Substitutions in a minibinder against an NAD-dependent epimerase/dehydratase family protein

The target is an NAD-dependent epimerase/dehydratase family protein from Actinomycetes.

Target sequence: MSEQGSVLVTGAGGVIGAHAAAEYARRPGWRVRGVSRRTPREAGWEHLAVDLRDADAARDGLAAAADTTHLVFGAYAERPTARELSEVNVGMLRHTLDGLAAAGAPLEHVTLYQGGKAYGAHMGFFNTPAKETDP

Starting binder sequence: QEWVLFPVPDDREADDPDRERPAVPVVVTVRKDGGKYVITLTVIDADGEIYYTEREAADADELREALLAAVAARVAAALRRRR

All structures and binding changes here are computed, not measured in the lab.

Step 1 is V27→L, in the binder's first strand. Of the starting design and this variant, the better predicted binder is the variant. V27 only grazes target T111, L112 and Y113, whereas leucine rests against target T111, Y113 and H122. The pose shifts, and binder V26 gives up its packing on target Q114 and its backbone hydrogen bond to target G115. The longer hydrophobic side chain seems to outweigh those losses. This variant becomes the baseline, the design on which the next step builds.

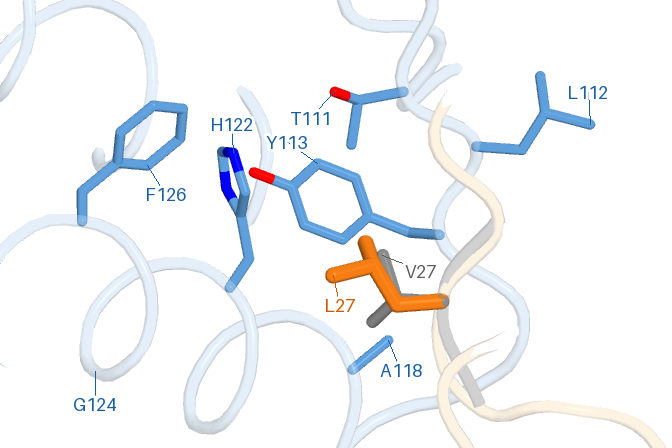
Binder V27→L, with the old side chain in gray, the new one in orange, and target residues including T111, Y113 and H122 in blue. These views use one predicted model apiece and draw its polar contacts as dashes; the text follows the consensus of the predictions, so the two can differ.

Step 2 combines V75→I and A78→I, in the binder's second helix. With both made, binding would probably improve. I75 keeps valine's contacts with target L85 and S86 and also reaches target N89, while I78, like the alanine, only brushes target Y76 and L85. The binder moves, and its R82 loses a hydrogen bond to the backbone of target R79. Fuller packing at 75 is a plausible cause, but neither substitution is tested alone. Both enter the baseline.

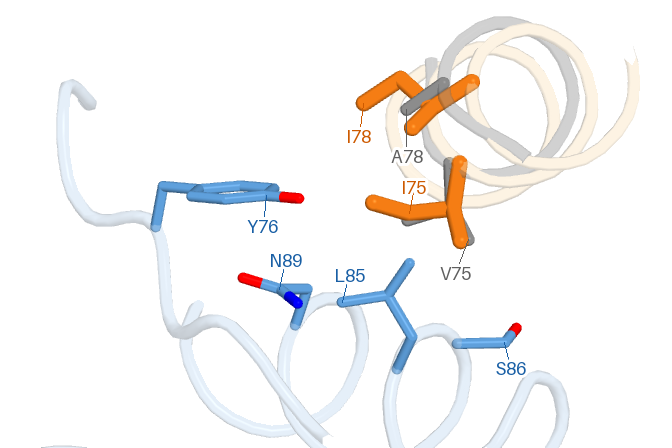
Binder V75→I and A78→I beside target Y76, L85, S86 and N89.

Step 3 gives a binder carrying T29→S in the first strand and R64→S in the second helix, which is predicted to underperform the baseline by a wide margin. In the baseline, T29 lies against target T111, and R64 forms a salt bridge with target D98, despite sitting near the like charge of target R94. The variant cannot be placed reliably, so its contacts are unknown. Serine lacks both threonine's methyl group and arginine's charge and reach, and either loss could matter. The baseline stays.

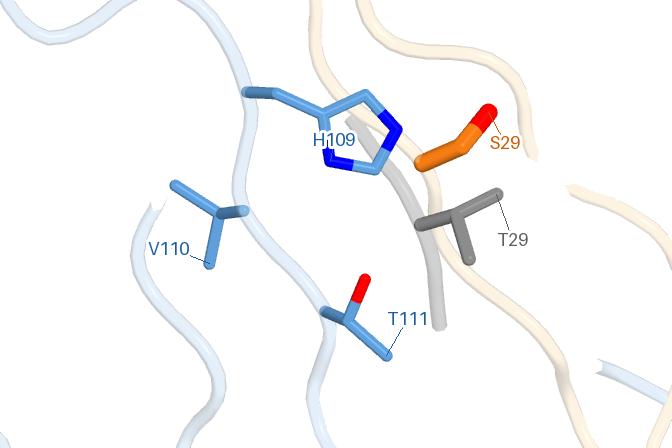
Binder T29→S, with the variant overlaid on the earlier design's pose, near target H109, V110 and T111.

Step 4 pairs V30→Y in the first strand with L79→V in the second helix, and the computed call is weaker binding than the baseline. V30 packs against target V110 and shares a backbone hydrogen bond with it. Tyrosine spreads over target E108, H109 and V110 but lacks that bond. In the shifted pose, binder K32 loses its backbone bond and packing with target E108, though binder T29 gains target H109. The shorter V79 keeps target A82 and lets go of L85. Disturbed strand pairing and thinner helix packing may both contribute. Neither substitution is kept.

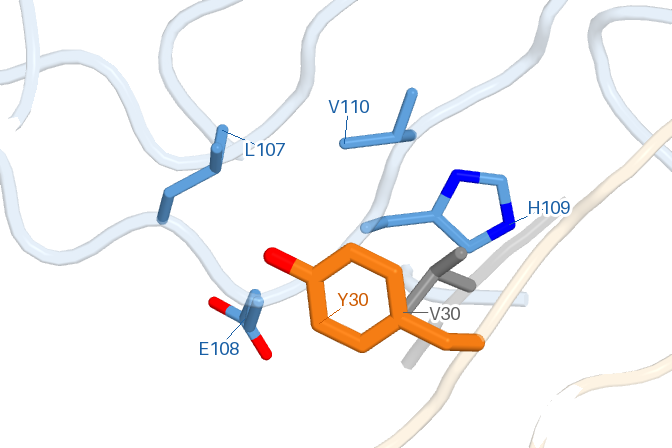
Binder V30→Y alongside target L107, E108, H109 and V110.

Step 5 makes P25→S in a binder loop and R82→M in the second helix. The predicted consequence is greatly weakened binding. P25 has only a glancing contact with target Q114, while R82 hydrogen-bonds to target Y76 and forms a salt bridge with target E78. No dependable pose emerges for the variant. Methionine cannot replace those polar interactions, and removing proline may loosen the loop, so the cause is unresolved. Both are dropped.

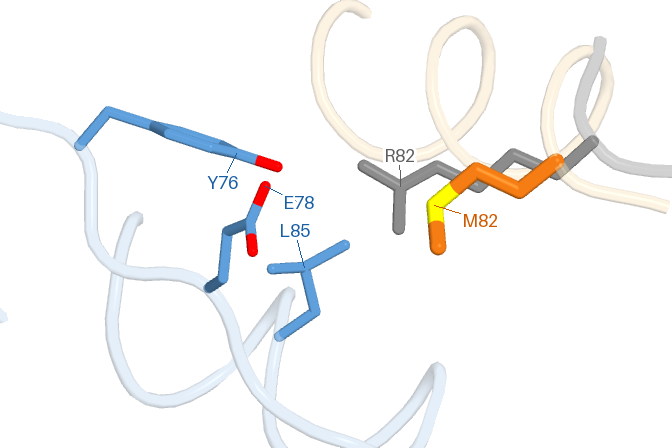
Binder R82→M with target Y76, E78 and L85.

Step 6 is L67→F, in the second helix. Carrying it, the binder is predicted to be severely impaired relative to the baseline. L67 nestles among target L97, V110 and L112, a hydrophobic patch where a target helix meets a strand. The variant has no trustworthy placement. Since phenylalanine is also hydrophobic, the likely problem is shape, with a broad, rigid ring in a space that suits leucine. L67 stays.

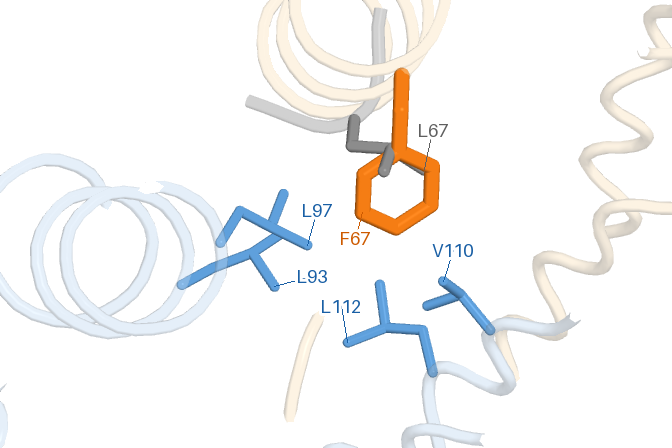
Binder L67→F among target L93, L97, V110 and L112.

Step 7 is I75→L, in the same helix. Between the baseline and this variant, the baseline is expected to bind better. Both side chains touch target L85, S86 and N89, so the contacts do not explain the difference. The pose does shift, perhaps because the two isomers branch at different points and fit the surface differently. I75 is retained.

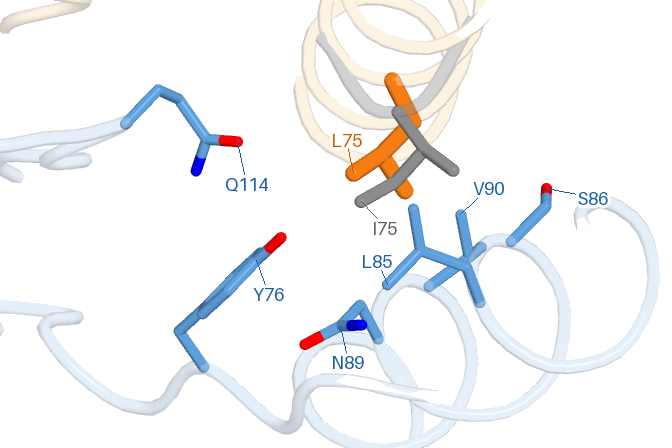
Binder I75→L with nearby target residues, including L85, S86 and N89.

Step 8 joins L27→F in the first strand with R82→G in the second helix. If these were made, binding would be expected to suffer badly. In the current baseline L27 leans on target H122, while phenylalanine, in an altered pose, lies on target Y113. G82 makes no lasting contact, so the links to target Y76 and E78 disappear, and glycine may also fray the helix. The parallel with step 5 suggests that R82 matters, although a second substitution clouds each case. The baseline is unchanged.

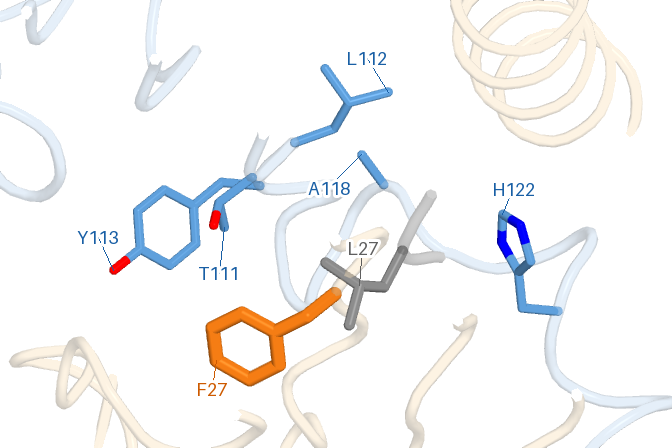
Binder L27→F with target T111, L112, Y113, A118 and H122.

Step 9 yields a binder with L27→Y in the first strand and E54→R in the third, which falls short of the baseline in modelled binding. Tyrosine, like phenylalanine, trades target H122 for Y113 as the pose moves. E54 has no steady partner, whereas R54 forms a salt bridge with target E132, yet the pair still loses. An aromatic ring at 27 may seat the strand less well than leucine, but that effect is not isolated. Neither is carried forward.

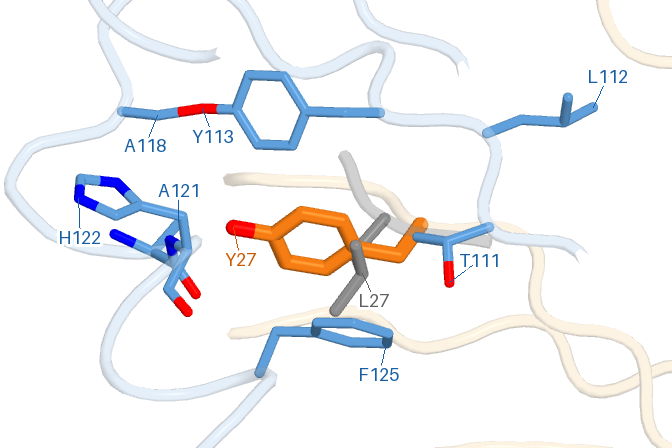
Binder L27→Y with target residues including Y113, H122 and F125.

Step 10 makes Y51→H in the third strand and L79→K in the second helix, and the prediction is weakened binding relative to the baseline. Binder position 51 has no stable target contact with either side chain. L79 covers target A82 and L85, but lysine keeps only A82, and the binder shifts. As in step 4, replacing L79 costs the contact with target L85, a nonpolar surface that probably suits leucine better than a charged side chain. Both are set aside.

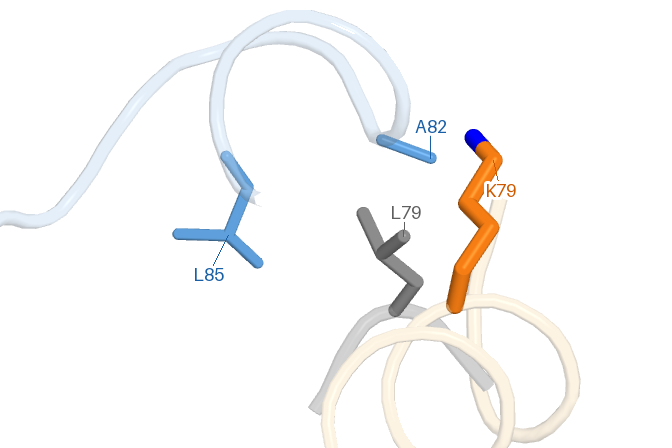
Binder L79→K next to target A82 and L85.

Step 11 introduces V43→Y in the second strand and A60→W in the second helix. The computed consequence is strengthened binding. Binder position 43 makes no steady contact before or after. A60 makes none either, but tryptophan reaches target L97, A101 and L107, extending the hydrophobic contact next to binder L67. Covering this patch is a reasonable explanation, though an indirect effect of Y43 cannot be excluded. Both join the baseline.

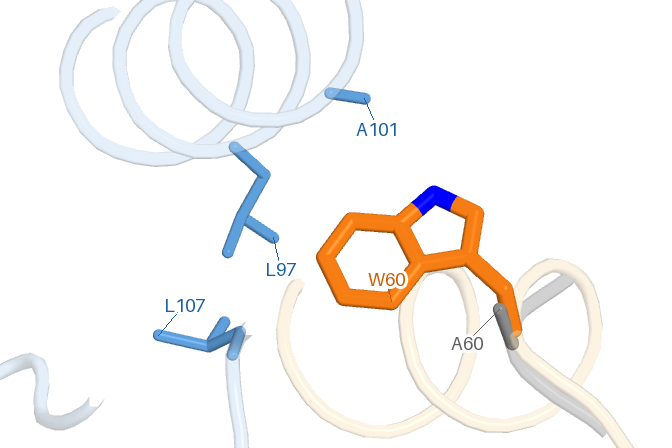
Binder A60→W with target L97, A101 and L107.

Step 12 is K32→Q in the first strand with R74→V in the second helix. Carrying these, the binder is heavily impaired in predicted binding compared with the baseline. K32 packs against target E108 and pairs with its backbone, while glutamine merely skims target L107 and E108. R74 lies on target Y76 and Q114 and hydrogen-bonds to the Q114 backbone, and valine keeps only the Q114 packing. As the pose shifts, binder A70 loses its hydrogen bond to target Q114, binder T29 leaves target T111, and binder L27 moves from target Y113 to T111. The disruption spans strand and helix and cannot be assigned to one substitution. Neither is kept.

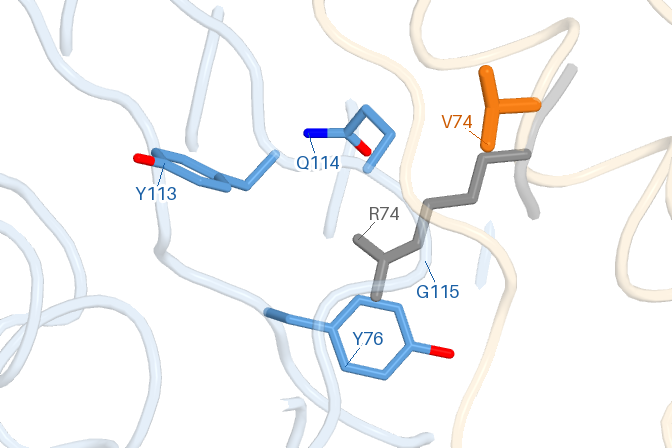
Binder R74→V near target Y76, Y113, Q114 and G115.

Step 13 combines Y37→W in the second strand with R74→S in the second helix. Of the baseline and this variant, neither is clearly the better predicted binder. Y37 has no persistent contact, whereas W37 settles against target L107 and E108 in a shifted pose. S74 still touches target Q114 but loses the hydrogen bond and the contact with target Y76. A gain may be cancelling a loss, or both changes may matter little. The baseline stands.

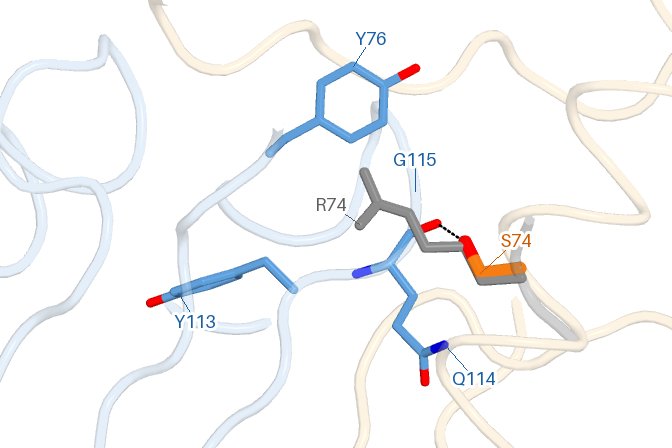
Binder R74→S with target Y76, Y113, Q114 and G115.

Step 14 pairs K32→Y in the first strand with A70→D in the second helix. Were both made, binding is predicted to be seriously compromised. Y32 preserves the backbone bond with target E108 but not lysine's packing on it. The backbone of A70 hydrogen-bonds to target Q114, while D70 loses that bond and just grazes target L112. The pose changes, and binder V71 leaves target N89. A carboxylate near a hydrophobic residue is plausibly costly, although the change at 32 may share the blame. Both are discarded.

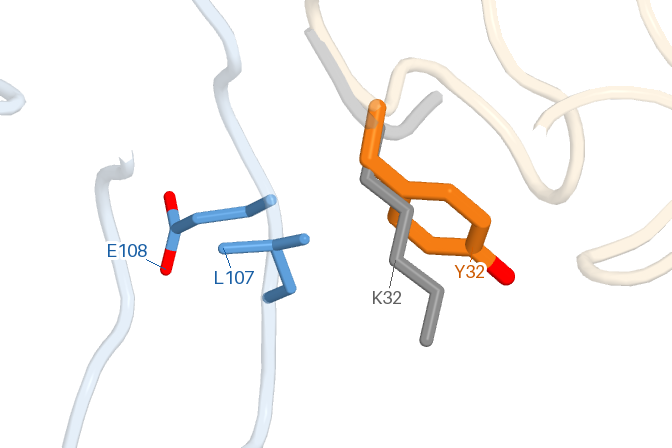
Binder K32→Y beside target L107 and E108.

Step 15 produces a binder with V30→Q in the first strand and R64→N in the second helix, which trails far behind the baseline in computed binding. Q30 keeps the backbone bond and packing with target V110 and adds target H109. N64 loses the salt bridge to target D98 and hardly reaches target L97. Elsewhere, binder L27 gains target T111, binder T29 gains target H109, and binder E54 comes near the like charge of target E132. The missing salt bridge echoes step 3, but a polar amide against target V110 could also be unfavorable. The baseline is retained.

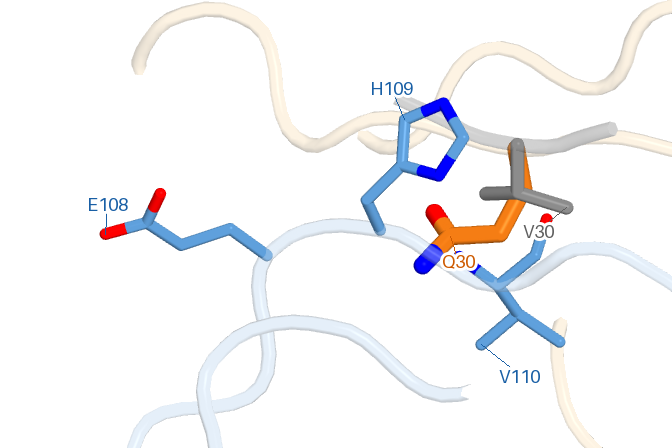
Binder V30→Q along target E108, H109 and V110.

Step 16 is R74→S alone, and the predicted call is binding about unchanged from the baseline. Serine keeps only a faint contact with target Q114, without arginine's hydrogen bond or its packing on target Y76, and binder V71 loses target N89. The arginine's contacts therefore appear dispensable, which implies that Y37→W adds little in step 13. Suspicion in step 12 also moves toward K32→Q, although valine at 74 need not behave like serine. R74 remains.

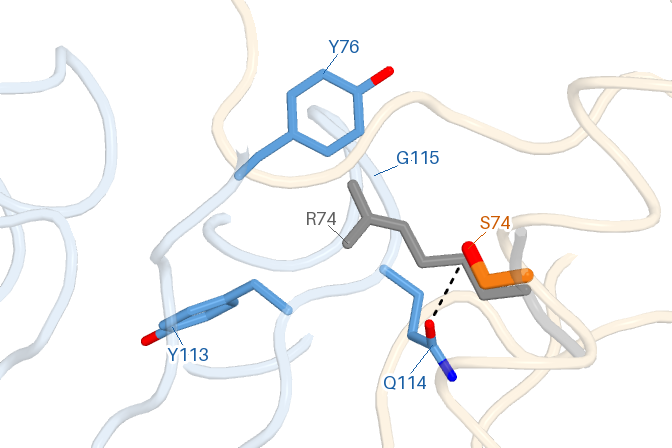
Binder R74→S shown against target Y76, Y113, Q114 and G115.

The best design overall is the baseline from step 11, carrying V27→L, V43→Y, A60→W, V75→I and A78→I. It is predicted to bind far better than the starting design, and its interface is modelled with confidence.

Final binder sequence: QEWVLFPVPDDREADDPDRERPAVPVLVTVRKDGGKYVITLTYIDADGEIYYTEREAADWDELREALLAAVAARIAAILRRRR

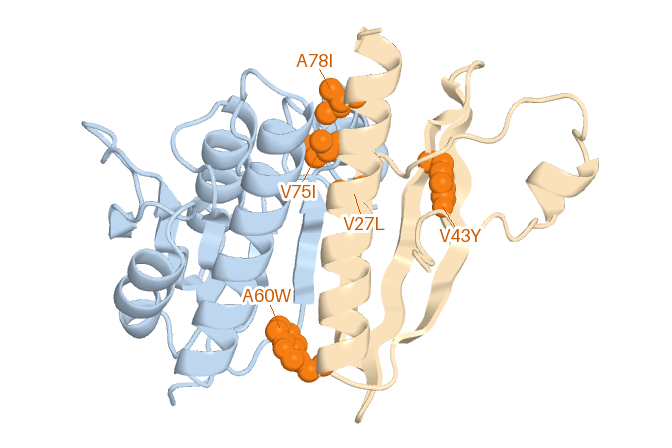
The whole final complex, with the target in pale blue, the binder in pale orange, and side chains that differ from the start as orange spheres.

The predictions favor a binder that holds this target with both a strand and a helix. On the strand, binder V26, V28, V30 and K32 pair through their backbones with target Q114, L112, V110 and E108. Leucine is the preferred side chain among those tried at binder position 27, and the best design keeps threonine at 29, valine at 30 and lysine at 32.

On the helix, they favor hydrophobic side chains of matching shape: leucine at 67 against target L97, V110 and L112, isoleucine at 75 against target L85, S86 and N89, leucine at 79 reaching target L85, and probably tryptophan at 60 over target L97, A101 and L107. Binder L68 and V71 cover target V90 and L93 but are never varied. Arginines at 64 and 82 seem worth keeping for their salt bridges to target D98 and E78, while position 74 tolerates serine.

The clearest things to avoid in the binder are phenylalanine at 67 and, less severely, leucine at 75. On the weaker evidence of paired substitutions, the predictions also disfavor aromatic rings at 27, tyrosine or glutamine at 30 or 32, aspartate at 70, a shorter or charged side chain at 79, and removal of the arginine at 64 or 82.